The target is an ARF/SAR superfamily protein from Didymosphaeriaceae.

Target sequence: MGGYISKFSALIWSKKEIRILILGLDNAGKTTLLYRLKIGEVVTTIPTIGFNVESVTYKNLNFNVWDLGGQTSIRPYWRCYYANTAAVIFVIDSTDIDRLSTASEELSAMLNEEELRDAALLVFANKQDQPGAKGAGEISEALRLGELKDRNWSIVACSAVDGRGVDEGMDWLVQTVNSEN

Starting minibinder sequence: SEERRRRLLRQEAFYRREAQRAYDELVRRANEADGSGESQRRADAAFRDAQAAQARLLRVMRLLAQ

Predicted starting complex, target first:
Amino acid sequence: MGGYISKFSALIWSKKEIRILILGLDNAGKTTLLYRLKIGEVVTTIPTIGFNVESVTYKNLNFNVWDLGGQTSIRPYWRCYYANTAAVIFVIDSTDIDRLSTASEELSAMLNEEELRDAALLVFANKQDQPGAKGAGEISEALRLGELKDRNWSIVACSAVDGRGVDEGMDWLVQTVNSEN
Amino acid sequence: SEERRRRLLRQEAFYRREAQRAYDELVRRANEADGSGESQRRADAAFRDAQAAQARLLRVMRLLAQ
Repeated sequence: MGGYISKFSALIWSKKEIRILILGLDNAGKTTLLYRLKIGEVVTTIPTIGFNVESVTYKNLNFNVWDLGGQTSIRPYWRCYYANTAAVIFVIDSTDIDRLSTASEELSAMLNEEELRDAALLVFANKQDQPGAKGAGEISEALRLGELKDRNWSIVACSAVDGRGVDEGMDWLVQTVNSEN
Repeated sequence: SEERRRRLLRQEAFYRREAQRAYDELVRRANEADGSGESQRRADAAFRDAQAAQARLLRVMRLLAQ
């Protein structure tokens, strides 16, 4: 399978900078997802240091990867990285049931940021290739996605490792960002 | 060449340690901030230093990816 460049073609021609955040707790599979997207040359790998931002820039598309959790005292400095964001991709390790409440709290905190008010939300319930993974319905309930009122959102069960579900999620995202522009 | 790659790997290790030290300092200053202008300026300076350190690390990582 080739890259996802053709799926993003309408966004590329808009000439506006399109910022997409890929968020989630550590070890949710964000880096594997970024590599699977094959949008452009990844200029960094995830360092294990604190405010880790990996980015891929291709024309007017900017993908930034962000580990949630950790040091709350530095969160005010994160705002310079998420202004003008068109969409948030939130990646969940569907096997990590012990941290679902933490992931829910972090997602809620990010969605309450004024700078992310208008961003579409795509949730990937990742790691469906592994035993014990909870399904999209269970993850949606744990994250209380049904209570979001003023946001375009979707959840898709996926595996960044083998690719299942990724096309479906990205198709929704591109369509949604396009309709909002 | 193999020698150039070994040099870049040593540089990457050095800049990775620098970036970690800068991040640890940012965390320390952010935790110490008490709302005063001075403590906020120290945290802001630590943030700029951490950004610069990460930029140096990223440059070496780009060269290694070539």

All structures and outcomes here are computed predictions about the binding interface, not measurements.

What does A50->D, in the second helix, do to the starting binder?

Result: Predicted binding is essentially unchanged. Neither alanine nor aspartate keeps a steady contact with the target, so the added charge seems to have little to act on. The starting design remains the incumbent, the best so far and the basis for the next variant.

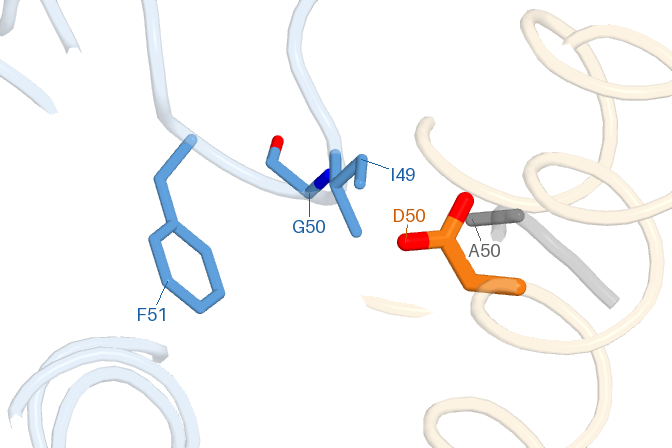
A50->D is shown with the old side chain in gray, the new one in orange, and target I49, G50 and F51 in blue. Each close-up shows one of several predicted models, with close polar atoms joined by dashes; a bond that most other predictions lack is treated as absent in the text.

How does Q54->E, one turn further along, fare?

Result: It is predicted to boost binding and becomes the incumbent. The glutamine only grazes target P47, whereas the glutamate rests against target W66 and Y81 and hydrogen-bonds to both. Each of these aromatic side chains has a hydrogen-bond donor, which plausibly suits a carboxylate.

The binder also repositions. Its R16 gains a salt bridge to the target's own E54, its Y23 a hydrogen bond to target Y81, and its V27 a contact with target I74, which binder Y23 and L26 leave.

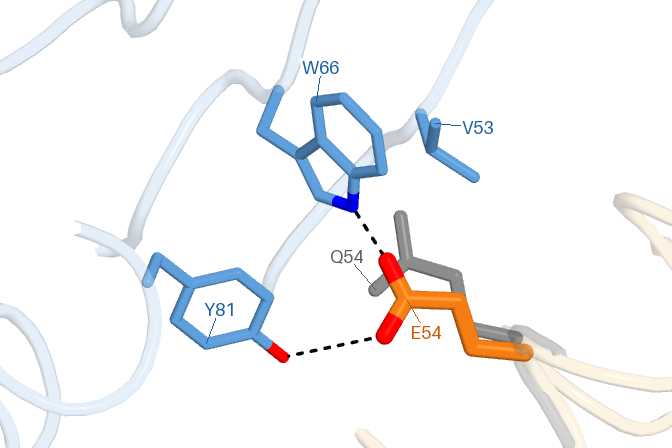
Q54->E is shown with target V53, W66 and Y81, the old binder overlaid on the new pose.

What follows from R16->Y in the first helix?

Result: The modelled interaction gets much weaker. Arginine pairs with target E54 and hydrogen-bonds to the backbone of target V53. Tyrosine, with no charge for a salt bridge, lies against target I46 instead. The binder moves, losing the hydrogen bonds from its Y23 to target Y81 and its E54 to target W66.

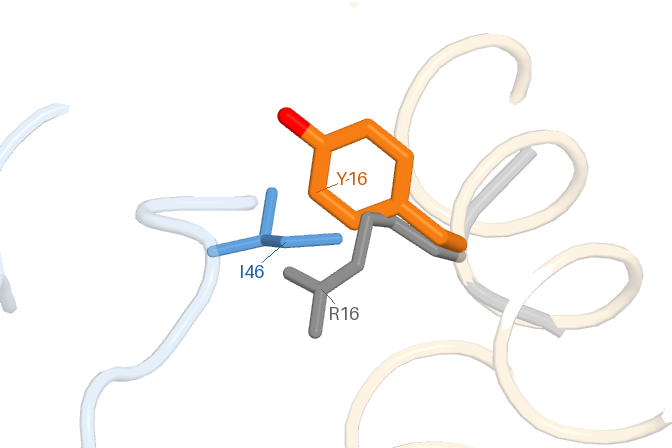
R16->Y is shown with target I46, the old binder overlaid on the new pose.

What about the pair R16->Y/N31->D?

Result: This variant is far less likely to bind, by the model. Y16 merely brushes target T45 in place of arginine's polar links. Binder N31 hydrogen-bonds to target Q71 and S73, but D31 keeps only S73, and the pose changes. R16->Y does great harm alone, so it may account for much of the loss.

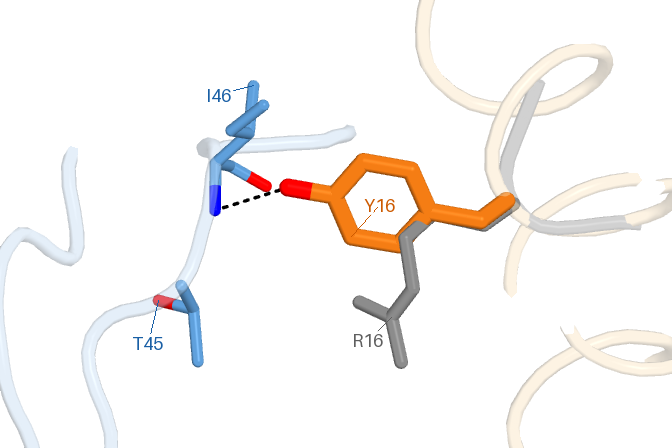
The R16->Y mutation of the pair is shown with target T45 and I46.

And what does N31->D do alone?

Result: It is expected to hurt. Again the bond to target S73 survives and the one to Q71 goes, perhaps because aspartate lacks asparagine's hydrogen-bond donor. The binder shifts, and its R16 loses the salt bridge to target E54.

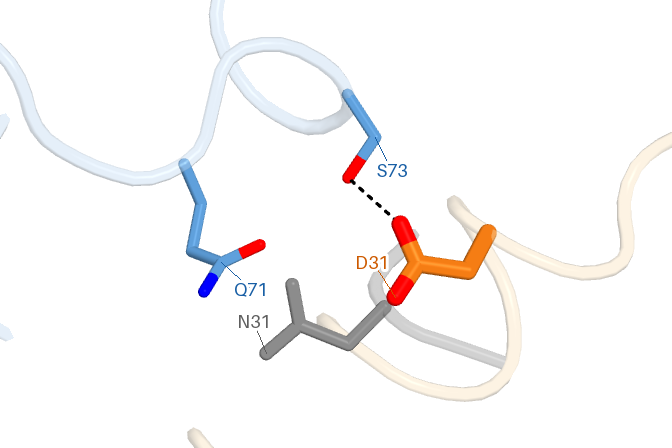
N31->D is shown with target Q71 and S73.

How does the incumbent respond to R16->L?

Result: The mutation is predicted to diminish binding sharply. Leucine cannot reproduce arginine's polar bonds to target V53 and E54, and finds no lasting partner. In the altered pose, binder Y23 leaves target F51 and Y81 for I49 and G50.

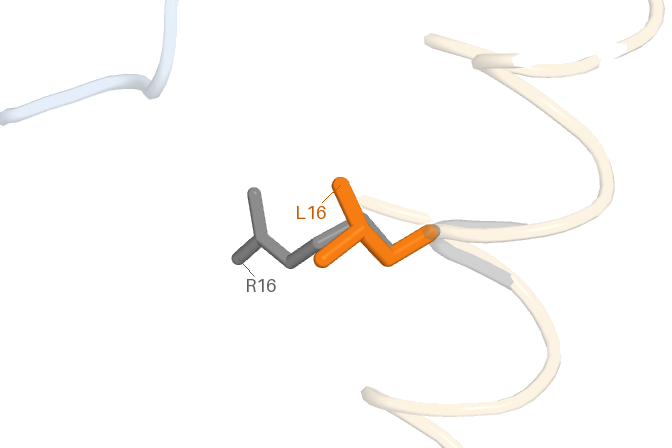
R16->L is shown with the old binder overlaid on the new pose and no target residues drawn.

What happens with the binder mutation E54->L?

Result: The modelled interaction becomes far weaker. Leucine gives up glutamate's hydrogen bonds and packing with target W66 and Y81, and only skims T45. The binder moves and its R16 salt bridge disappears, suggesting that the glutamate helps set the whole orientation.

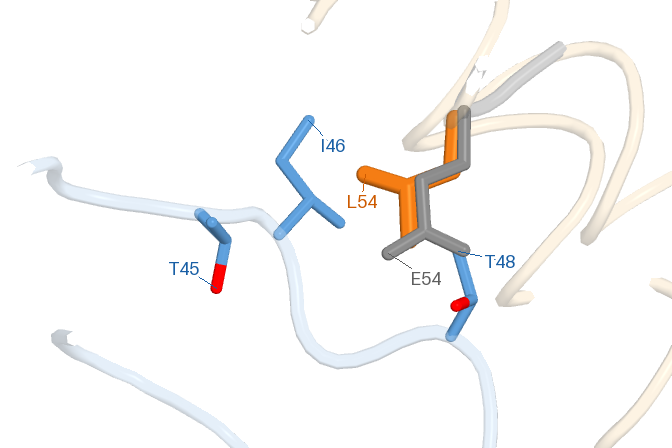
Binder E54->L is shown with target T45, I46 and T48.

How does R16->H/A30->Y compare with the incumbent?

Result: It is much less likely to bind, by the model. In the incumbent, R16 holds target V53 and E54, and A30 sits against target S73. The variant cannot be placed reliably on the target, so there are no new contacts to explain the loss or divide it between the mutations.

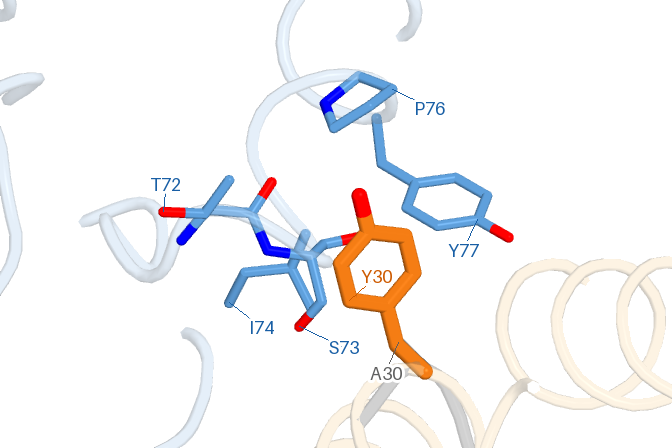
A30->Y is shown with target T72, S73, I74, P76 and Y77, the variant overlaid on the incumbent's pose.

What is the effect of the binder mutation E54->M?

Result: It is expected to hurt badly. The binder resettles, with methionine against target F51 and glutamate's bonds to W66 and Y81 gone. Since glutamine, leucine and methionine all fare worse than glutamate, the carboxylate appears to matter more than length or greasiness.

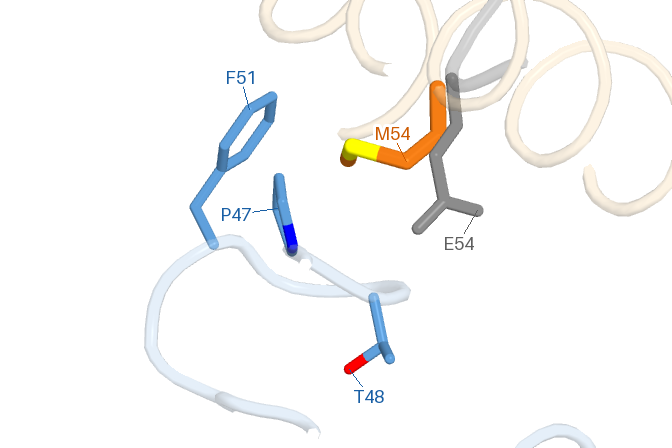
Binder E54->M is shown with target P47, T48 and F51.

What comes of A30->L in the first helix?

Result: It is predicted to diminish binding. Alanine touches only target S73, while leucine also reaches I74 and Y77. However, binder V27 loses target I74, and binder N31 loses its hydrogen bond to S73. The extra bulk seems to displace contacts worth more than those it adds.

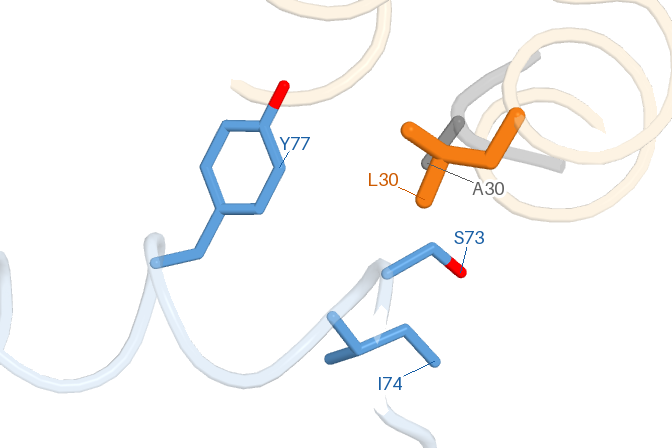
A30->L is shown with target S73, I74 and Y77.

How does L26->F, one turn earlier, fare?

Result: The modelled interaction gets stronger. Phenylalanine keeps leucine's contacts with target F51 and Y77 and adds I74. A broad ring probably fills this hydrophobic, partly aromatic patch more fully. The new incumbent carries L26->F/Q54->E.

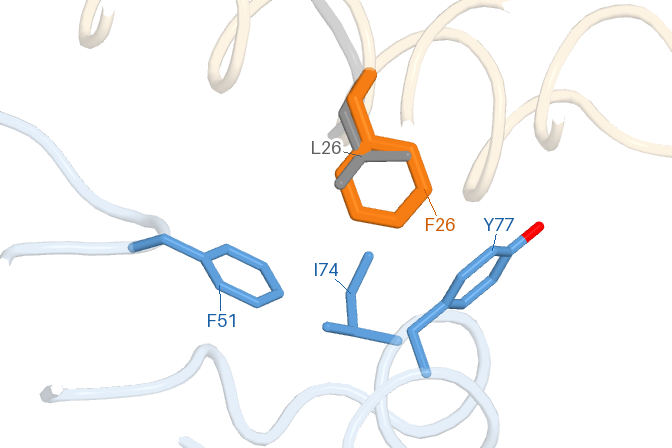
L26->F is shown with target F51, I74 and Y77.

What does Y23->F/Q51->R, with one mutation in each helix, do?

Result: The pair is expected to help, and both mutations join the incumbent. F23 stays against target F51 but lacks the hydroxyl that bonded to Y81. Binder Q51 scarcely reaches target C80 and Y81, whereas the longer R51 hydrogen-bonds to the C80 backbone and lies along Y81, where binder E54 also gains packing. Neither mutation is tested alone, so the credit cannot be assigned to either.

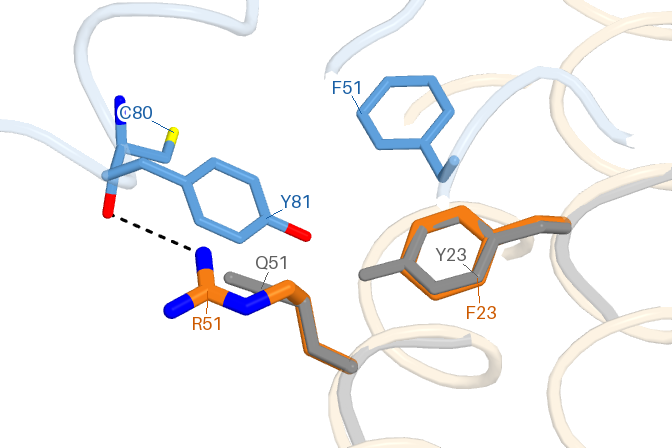
Y23->F/Q51->R is shown with target F51, C80 and Y81.

What follows from M61->Q, near the end of the second helix?

Result: It is predicted to diminish binding greatly. Methionine lies across the target strand at V53, E54 and S55, while the more polar glutamine just grazes P47. The binder shifts, and its R16 loses both links to that strand. Methionine's flexible, nonpolar chain may hold this end of the binder in place.

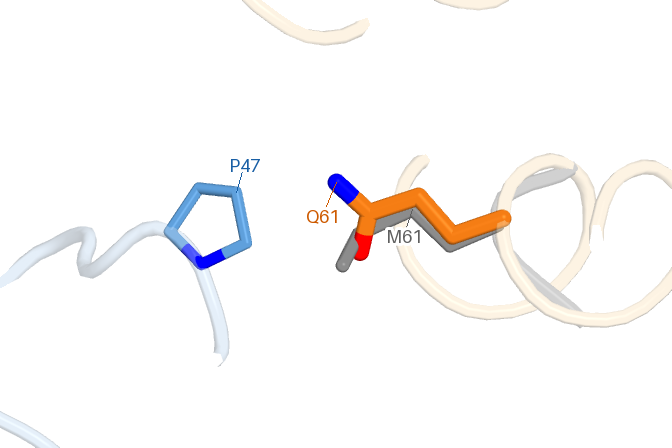
M61->Q is shown with target P47, the old binder overlaid on the new pose.

How does the incumbent respond to R16->N?

Result: The variant is less likely to bind, by the model. Arginine's hydrogen bond and salt bridge give way to faint contact with target V53 and E54. Asparagine is polar, but like tyrosine and leucine it lacks the combination of reach and positive charge that this site seems to need.

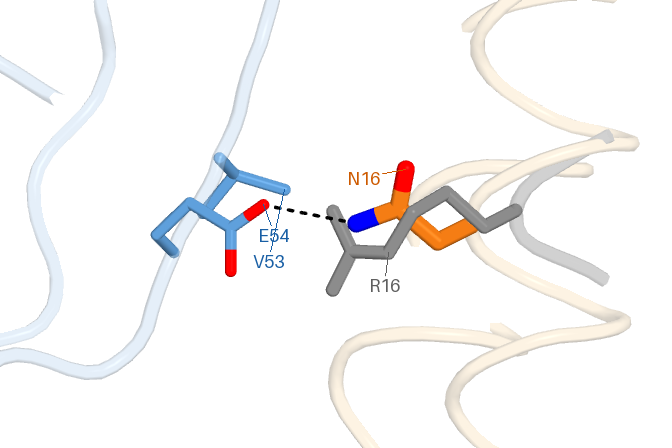
R16->N is shown with target V53 and E54.

What happens with D24->N/F47->N?

Result: The modelled interaction gets much weaker. Binder position 24 hardly meets the target in either form. Binder F47 nestles against target Y77, C80 and Y81, but N47 retains only Y77, and binder R51 loses its hydrogen bond to the C80 backbone. New packing by binder R51, L57 and L58 does not compensate. Loss of the ring is the likelier cause, though no variant isolates it.

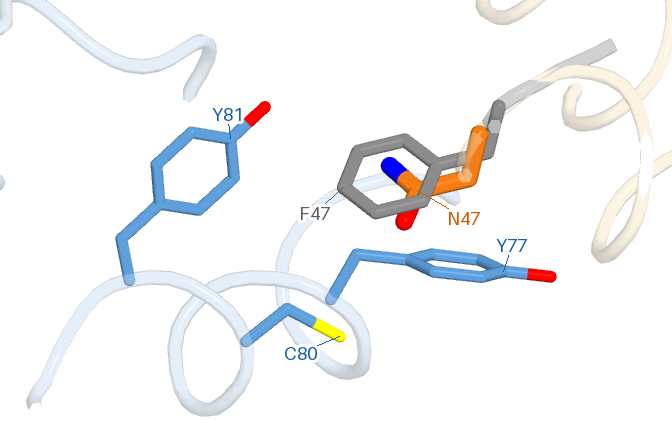
F47->N is shown with target Y77, C80 and Y81.

The best design overall carries Y23->F/L26->F/Q51->R/Q54->E. Its interface is confidently predicted, and by the model it is far more likely to bind than the starting design.

Final sequence: SEERRRRLLRQEAFYRREAQRAFDEFVRRANEADGSGESQRRADAAFRDARAAEARLLRVMRLLAQ

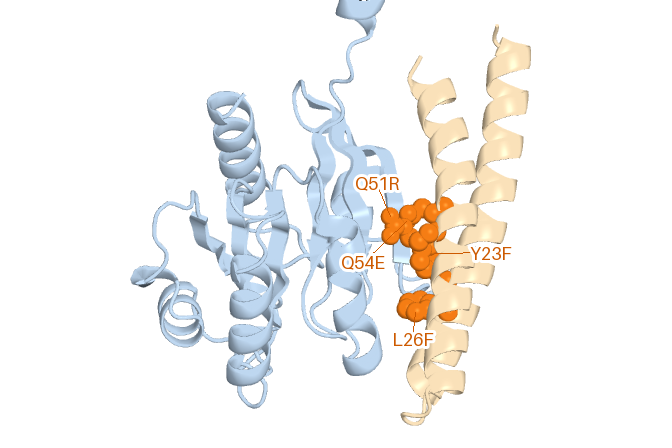
The final complex is shown with the target in pale blue, the binder in pale orange and the mutated side chains as orange spheres.

Against this target, the predictions favor an aromatic core with polar anchors around it. Binder F23, F26 and F47, together with V27, cover target F51, I74, Y77, C80 and Y81. Glutamate at binder position 54 accepts hydrogen bonds from target W66 and Y81. Arginine at 16 and methionine at 61 hold the target strand around V53 and E54, and asparagine at 31 bonds to target Q71 and S73. Arginine at 51, favored together with F23, reaches the backbone of target C80. Other contacts go untested: binder Q40 and D44 bond to target Y77, binder L58 meets target V53 and W66, and binder R62 pairs with target E17.

The predictions argue against uncharged residues at binder positions 16 and 54, glutamine at 61, aspartate at 31, added bulk at 30 and, probably, a small polar residue at 47. They favor a larger side chain where it adds packing while sparing its neighbors' contacts, as phenylalanine does at 26.